Researcher: A phenylalanine sits in a loop of the target, a DUF2846 domain-containing protein from Burkholderiales, and the starting design, a 94-residue minibinder, surrounds it with side chains.

The target is: MRFMKLATVLSIAIALTGCASGVKHKDMESSIPALQADKGRIYFFRSSSMFGAAIQPSITLDGQKVGDSKPGGFFFVDSNIGNHEVATSTEVEKKLTFTLEKGEVKYVKTSPSFGIMVGRIIPELANAEEAKKELPDLSYTGTATTK

The starting design is: SSEEYKLMEELSDKLNKLVKEQNKKNQDEVIKIINKLADKLVKREKDPKKKEKIKKYKDRLISLVRQVLKYSGKPPLEHIASKIQHTKQQMILA

This is the structural model for those sequences.
């Protein structure tokens, strides 16, 4: 009874604070698993900007949903080597293609932009230097319990 | 129409440029396109009440666009950008 009430309050508080509210990258970096041999890693991240904050489309990798574009959030997936396609959809579908190499880490930034009727979320490659500046204060939005 | 759609795309592109580079040149380019688009919407509209509605949203939209330089690099800019997108939508759908 009391544990259920406490868990309910915590769940409500997290939902009311809105977008990305997980552990920050700087606080979990040492707990992130090593990249497996024969795989690459793809980070997805979005700044905490309020512009377009209500627009949080699913992110697909090769046609499969891997997460959402959430303001102030990040997550990552380990994926097969080769060509990949990232997509987001609002009033239009926006695509990003790239080649993932063995042991490589790619960074995909999703950013709001003005659309004709509805705002858009644009996936783009970011270099590691840009990602190193932004990631530390972003919150993990994945389902993994890596801490 | 095709010309109106083209202006809508151009407006979106120039708004994205203005938010990225907050300067007078980019502001003036956005305002020029807003006026061109609003003029075409007003000319096409036959209902005098809807004509006035389009003009009121145009004026509000220009006012918001002029505020972008005032808040360059400050938190209110993101709020203004959201209002710009909403007001533009209202003008187009009027």
């Amino acid at each position: 009874m009391r544990f259920m009430k406490l868990a309910t309050v915590l769940s409500i508080a997290i939902a009311l604070t809105g977008c990305a509210s997980g552990v920050k990258h700087k606080d979990m970096e040492s707990s992130i698993p090593a990249l497996q041999a024969d795989k690459g890693r793809i980070y997805f991240f979005r700044s905490s900007s309020m512009f377009g904050a209500a627009i949080q489309p699913s992110i697909t990798l090769d046609g499969q949903k891997v997460g959402d574009s959430k303001p102030g959030g990040f997550f990552f997936v380990d994926s097969n080597i080769g060509n990949h396609e990232v997509a987001t959809s609002t009033e239009v579908e926006k695509k990003l293609t790239f080649t993932l190499e063995k042991g490589e880490v790619k960074y995909v930034k999703t950013s709001p932009s003005f659309g004709i009727m509805v705002g858009r979320i644009i996936p783009e490659l970011a270099n590691a230097e840009e990602a190193k500046k932004e990631l530390p204060d972003l919150s993990y939005t994945g389902t993994a319990t890596t801490k | 129409s095709s010309e109106e759609y083209k202006l809508m795309e151009e407006l979106s592109d120039k708004l994205n440029k203005l938010v990225k580079e907050q300067n007078k040149k980019n502001q003036d380019e956005v305002i020029k396109i807003i006026n061109k688009l609003a003029d075409k919407l007003v000319k096409r509209e036959k209902d005098p009440k809807k004509k006035e509605k389009i003009k009121k949203y145009k004026d509000r939209l220009i006012s918001l666009v002029r505020q972008v330089l005032k808040y360059s690099g400050k938190p209110p800019l993101e709020h203004i950008a959201s209002k710009i997108q909403h007001t533009k939508q209202q003008m187009i759908l009027a």

Modeller: That is the target's Phe114, in a largely hydrophobic loop running through Gly115, Ile116 and Met117. A second target loop carries Ser49 to Gly52, and the binder meets the site with helices 1 and 4. All structures and binding effects here are computed predictions, not measurements. Each mutant is compared with the working design, the best so far.

Researcher: The binder's Leu15 lies against Phe114, while its Glu78 hydrogen-bonds to the target's Ser49 and touches Phe51. Is L15V/E78R likely to hurt the interaction?

Modeller: Yes, it is predicted to hurt badly, and no reliable bound arrangement emerges. Valine may fall short of Phe114, or the long, positive arginine may not suit the Ser49 loop. Either could be responsible.

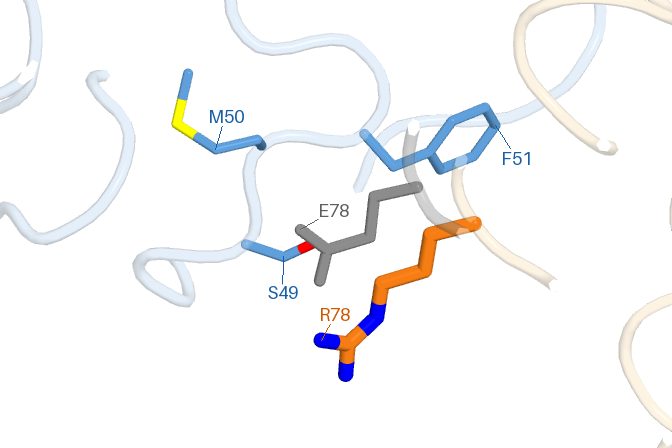
E78R beside the target's Ser49, Met50 and Phe51, with the old side chain gray, the new one orange and target residues blue. Only one of the repeated predictions is pictured each time, with dashes for its possible hydrogen bonds; the text counts only contacts that most of the models share.

Researcher: The binder's Lys88 hydrogen-bonds to the backbone of the target's Gly115. Would you anticipate weaker binding from K88E?

Modeller: Yes, much weaker binding is anticipated, with no dependable placement on the target. Lysine can donate a hydrogen bond to a backbone carbonyl, whereas glutamate cannot and would probably repel that oxygen.

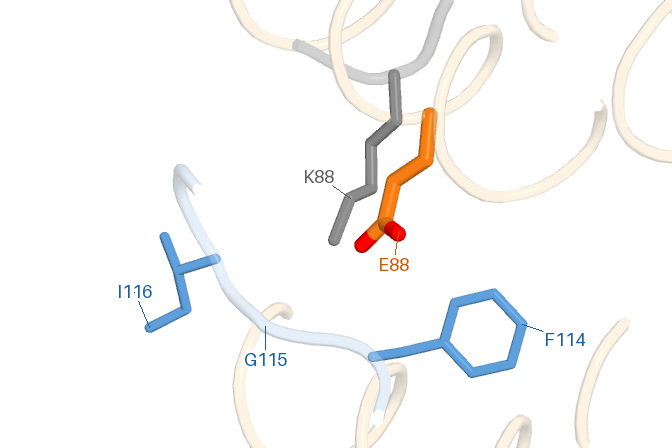
K88E beside the target's Phe114, Gly115 and Ile116.

Researcher: The binder's Tyr5 rests on the target's Ile116, and its Ile84 on Phe114. What is the expected outcome of Y5A/I84R?

Modeller: Binding is likely severely impaired, and the complex is too uncertain to read contacts from. Alanine removes a broad nonpolar surface and arginine brings charge to an aromatic contact, so both edits are plausible causes.

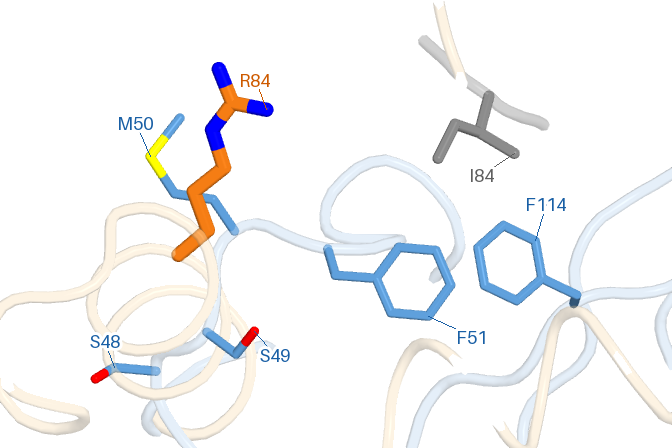
I84R, laid onto the earlier design's pose, near the target's Ser49, Met50, Phe51 and Phe114.

Researcher: Alongside Leu15, the binder's Asn16 touches the target's Ser113 and Phe114 and hydrogen-bonds to the Phe114 backbone. Should L15M/N16F be avoided?

Modeller: Yes, predicted binding drops. Met15 still meets Phe114, but Phe16 lies against the target's Ser111, Ser113, Ile122 and Glu124 and cannot make asparagine's hydrogen bond. The binder's Ser12 now bonds to that backbone, and its Glu9 and Lys20 gain salt bridges to the target's Arg120 and Glu124. Apparently these do not compensate, though neither edit is isolated.

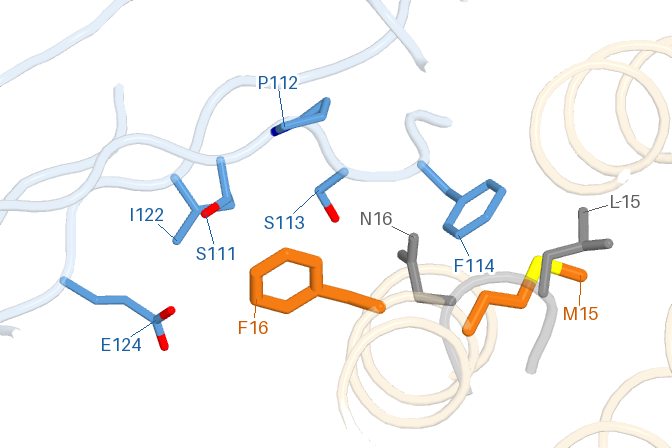
L15M/N16F among the target's Ser111, Ser113, Phe114, Ile122 and Glu124.

Researcher: The binder's Met8 contacts the target's Ile116, and its Leu93 contacts Met117. Does binding rise after M8F/L93V?

Modeller: No, it is predicted to fall. Phe8 keeps the Ile116 contact, while Val93 only grazes Met117. The shorter reach may be the cost, but the rigid ring could also contribute.

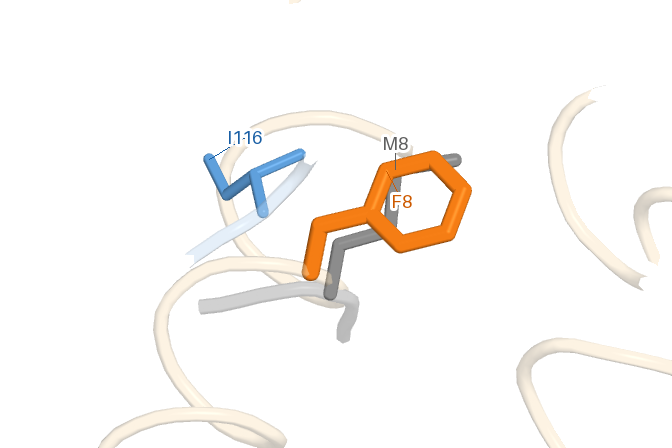
M8F beside the target's Ile116.

Researcher: Take Leu15, on Phe114, and Lys88, bonded to Gly115, together. Is L15V/K88Y likely to hurt?

Modeller: Yes, a large loss is predicted, without a trustworthy bound structure. Tyrosine can donate a hydrogen bond but lacks lysine's charge and flexibility. Valine may also matter, since both mutants carrying it fare badly, though it never appears alone.

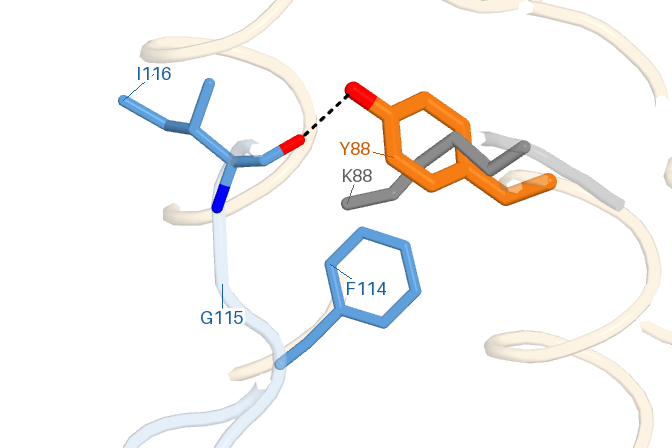
K88Y beside the target's Phe114, Gly115 and Ile116.

Researcher: Would you anticipate weaker binding from L15K alone, replacing that same Phe114 contact?

Modeller: Yes, far weaker binding is anticipated, and the binder finds no convincing position. This isolates position 15, which probably needs a nonpolar side chain because burying a charge beside the ring is costly.

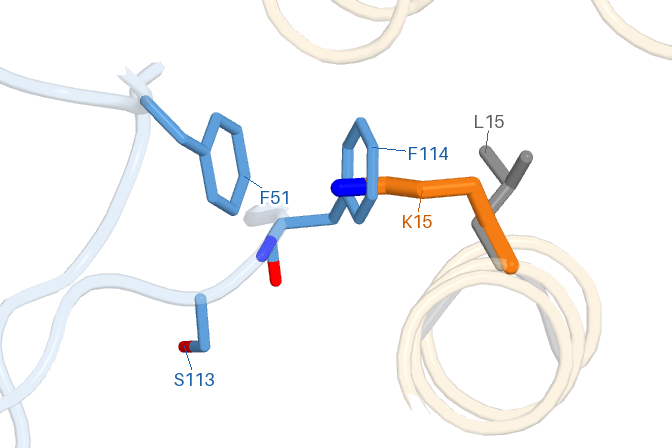
L15K, laid onto the earlier design's pose, near the target's Phe51, Ser113 and Phe114.

Researcher: The binder's Val19 also touches Phe114. What do you expect from V19G?

Modeller: Binding is likely comparable. Gly19 makes no lasting contact, and the binder's Gln89 loses its hydrogen bond to the Met117 backbone. Valine seems to contribute little here.

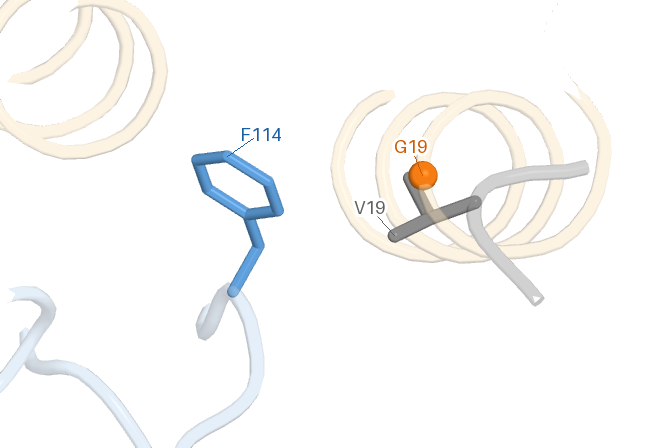
V19G beside the target's Phe114.

Researcher: The binder's Gln85 lies against Phe114 and hydrogen-bonds to the Met117 backbone. Should Q85E be avoided?

Modeller: Not necessarily, as it is predicted to be neutral. Glu85 stays against Phe114 and bonds to the backbone of the target's Gly119 instead, so one hydrogen bond may substitute for the other.

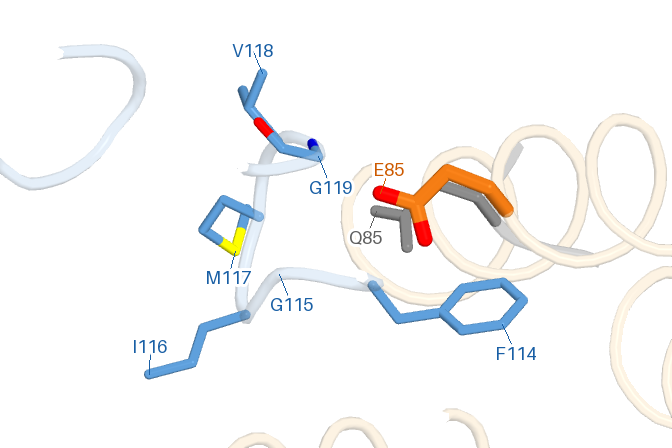
Q85E along the target's loop from Phe114 to Gly119.

Researcher: Return to Val19, on Phe114, and Glu78, on Ser49 and Phe51. Does binding rise after V19M/E78D?

Modeller: Yes, predicted binding rises, and this becomes the working design. Met19 contacts Phe114, while Asp78 keeps the Ser49 hydrogen bond but here leaves Phe51. Methionine may fit the ring more fully, or the shorter acid may hold its bond with less freedom to move. The credit cannot be divided.

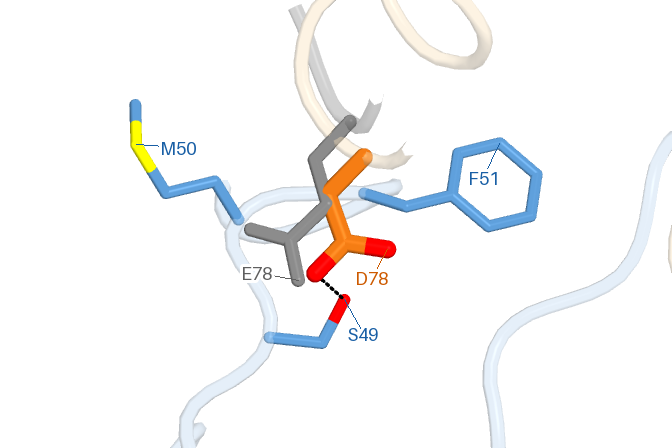
E78D beside the target's Ser49, Met50 and Phe51.

Researcher: The binder's terminal Ala94 has no persistent target contact. Is A94V likely to hurt?

Modeller: No, the modelled interaction stays about the same. Valine does not engage the target either, which probably explains it.

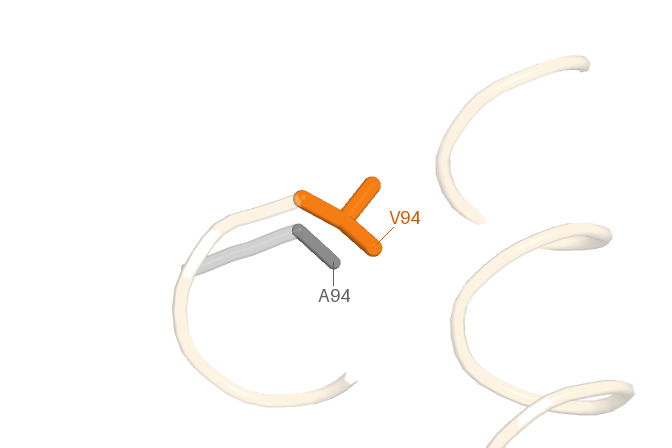
A94V, with no target residue close enough to be drawn.

Researcher: The binder's Ile92 rests against Met117. Would you anticipate weaker binding from I92M?

Modeller: No, comparable binding is anticipated. Met92 keeps that contact, and the binder's Gln89 now also leans on Met117. Either nonpolar side chain seems adequate, so Ile92 stays.

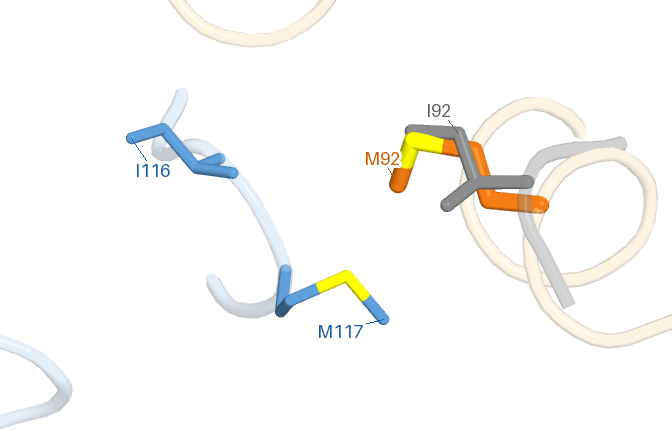
I92M beside the target's Ile116 and Met117.

Researcher: The binder's Ser12 touches Phe114 and Gly115, and its Gln89 hydrogen-bonds to the Met117 backbone. What is the expected outcome of S12N/Q89T?

Modeller: Binding is likely improved, and both edits join the working design. Asn12 keeps serine's contacts, while Thr89 both bonds to Met117 and nestles against it, as suits a side chain with a hydroxyl and a methyl. The binder's Glu9 gains a salt bridge to the target's Arg120, Gln85 moves its backbone bond from Met117 to Gly115, and Lys88 loses one to Ile116. The gain may come from either edit or this wider resettling.

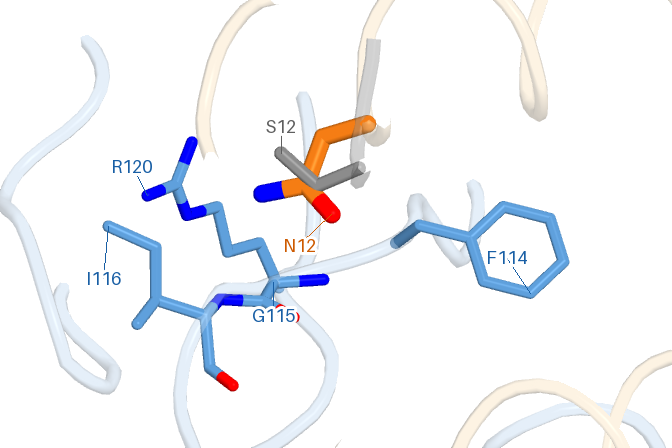
S12N near the target's Phe114, Gly115, Ile116 and Arg120.

Researcher: Besides that salt bridge, Glu9 touches Ile116, and the binder's Ala81 touches Phe51. Should E9R/A81I be avoided?

Modeller: Yes, predicted binding drops sharply. Arg9 loses the bridge and scarcely reaches Ile116. Ile81 contacts both Phe51 and Phe114, the binder's Met19 reaches Phe51, and Asn12 bonds to the Phe114 and Gly115 backbones, yet the design suffers. Repulsion from Arg120 is a plausible cause, though crowding by isoleucine is possible too.

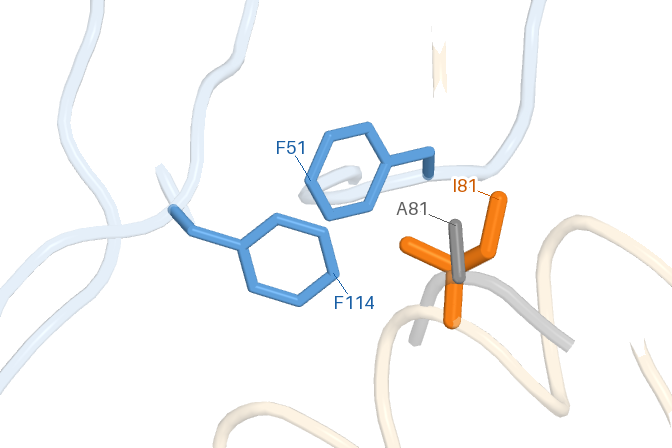
A81I beside the target's Phe51 and Phe114.

Researcher: The binder's Ser82 only brushes the target's Met50, Phe51 and Gly52. Does binding rise after S82N?

Modeller: Yes, it is predicted to rise, and Asn82 enters the working design. It hydrogen-bonds to the backbones of Met50 and Gly52 and lies against Phe51. The longer amide, able to both donate and accept, probably reaches groups that serine cannot.

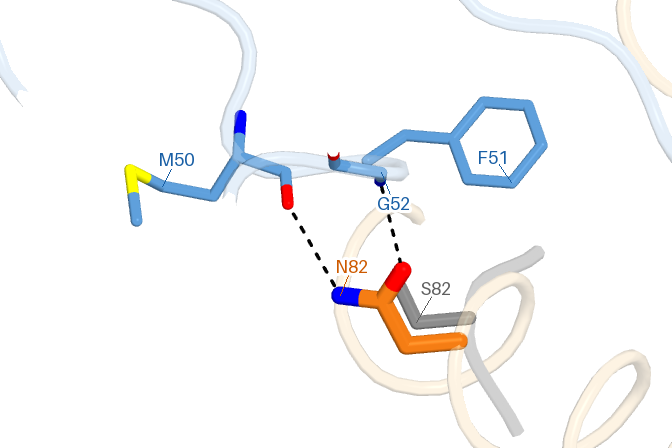
S82N beside the target's Met50, Phe51 and Gly52.

Researcher: Asn82 holds that loop, and Ile92 now just skims Ile116. Is N82E/I92V likely to hurt?

Modeller: Yes, it likely weakens binding. Glu82 keeps Phe51 and the Gly52 bond but loses the Met50 bond, and Val92 has no stable contact. Losing the amide donor is a reasonable explanation, though the valine may share the cost.

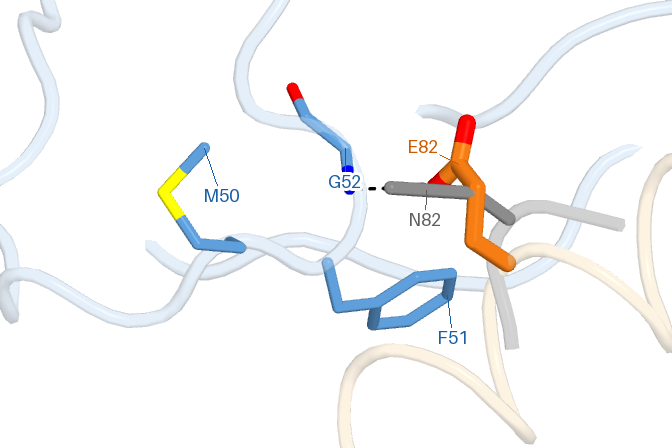
N82E beside the target's Met50, Phe51 and Gly52.

Researcher: The binder's Asn23 makes no regular target contact, and Ala81 sits against Phe51. Would you anticipate weaker binding from N23T/A81G?

Modeller: No, similar binding is anticipated, and the working design stands. Thr23 stays clear of the target, and Gly81 only lightly meets Phe51 and Phe114. Met19 gains contact with Phe51, perhaps offsetting the lost methyl.

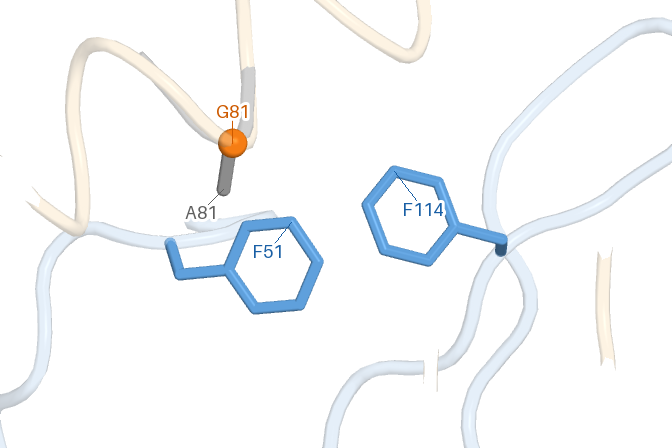
A81G beside the target's Phe51 and Phe114.

Researcher: Which design is best overall?

Modeller: The one carrying S12N/V19M/E78D/S82N/Q89T, which is predicted to bind far better than the start, with a confidently modelled interface.

Its sequence is: SSEEYKLMEELNDKLNKLMKEQNKKNQDEVIKIINKLADKLVKREKDPKKKEKIKKYKDRLISLVRQVLKYSGKPPLDHIANKIQHTKTQMILA

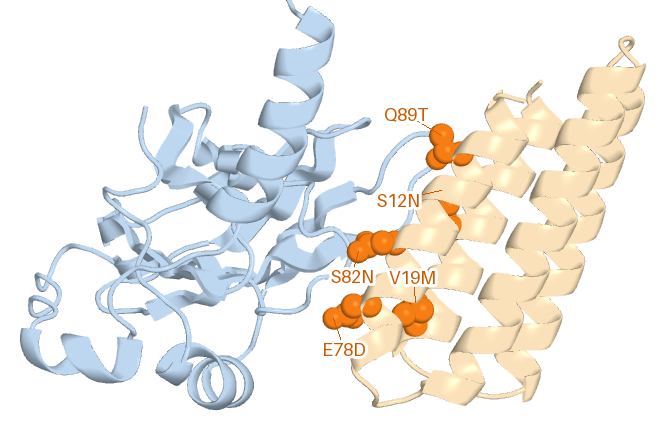
The final complex, with the target pale blue, the binder pale orange and side chains that differ from the start as orange spheres.

Researcher: What does this target want from a binder?

Modeller: The predictions favor nonpolar cover for its loop side chains and polar partners for their backbones. The binder's Leu15, Met19 and Ile84 surround the target's Phe114, Tyr5 and Met8 cover Ile116, and Leu93 meets Met117. Along that loop's backbone, Asn16 bonds to Phe114, Gln85 and Lys88 to Gly115, and Thr89 to Met117, with Asn12 fitted alongside and Glu9 pairing with Arg120. At the other loop, they favor Asp78 for Ser49, the amide of Asn82 for the Met50 and Gly52 backbones, and a small residue at 81 against Phe51.

The clearest things to avoid are lysine at 15 and glutamate at 88. Arginine at 9, 78 or 84, valine at 15 or 93, phenylalanine at 16 and glutamate at 82 also look unfavorable, but only on the evidence of paired edits. Positions 23, 92 and 94 appear more forgiving.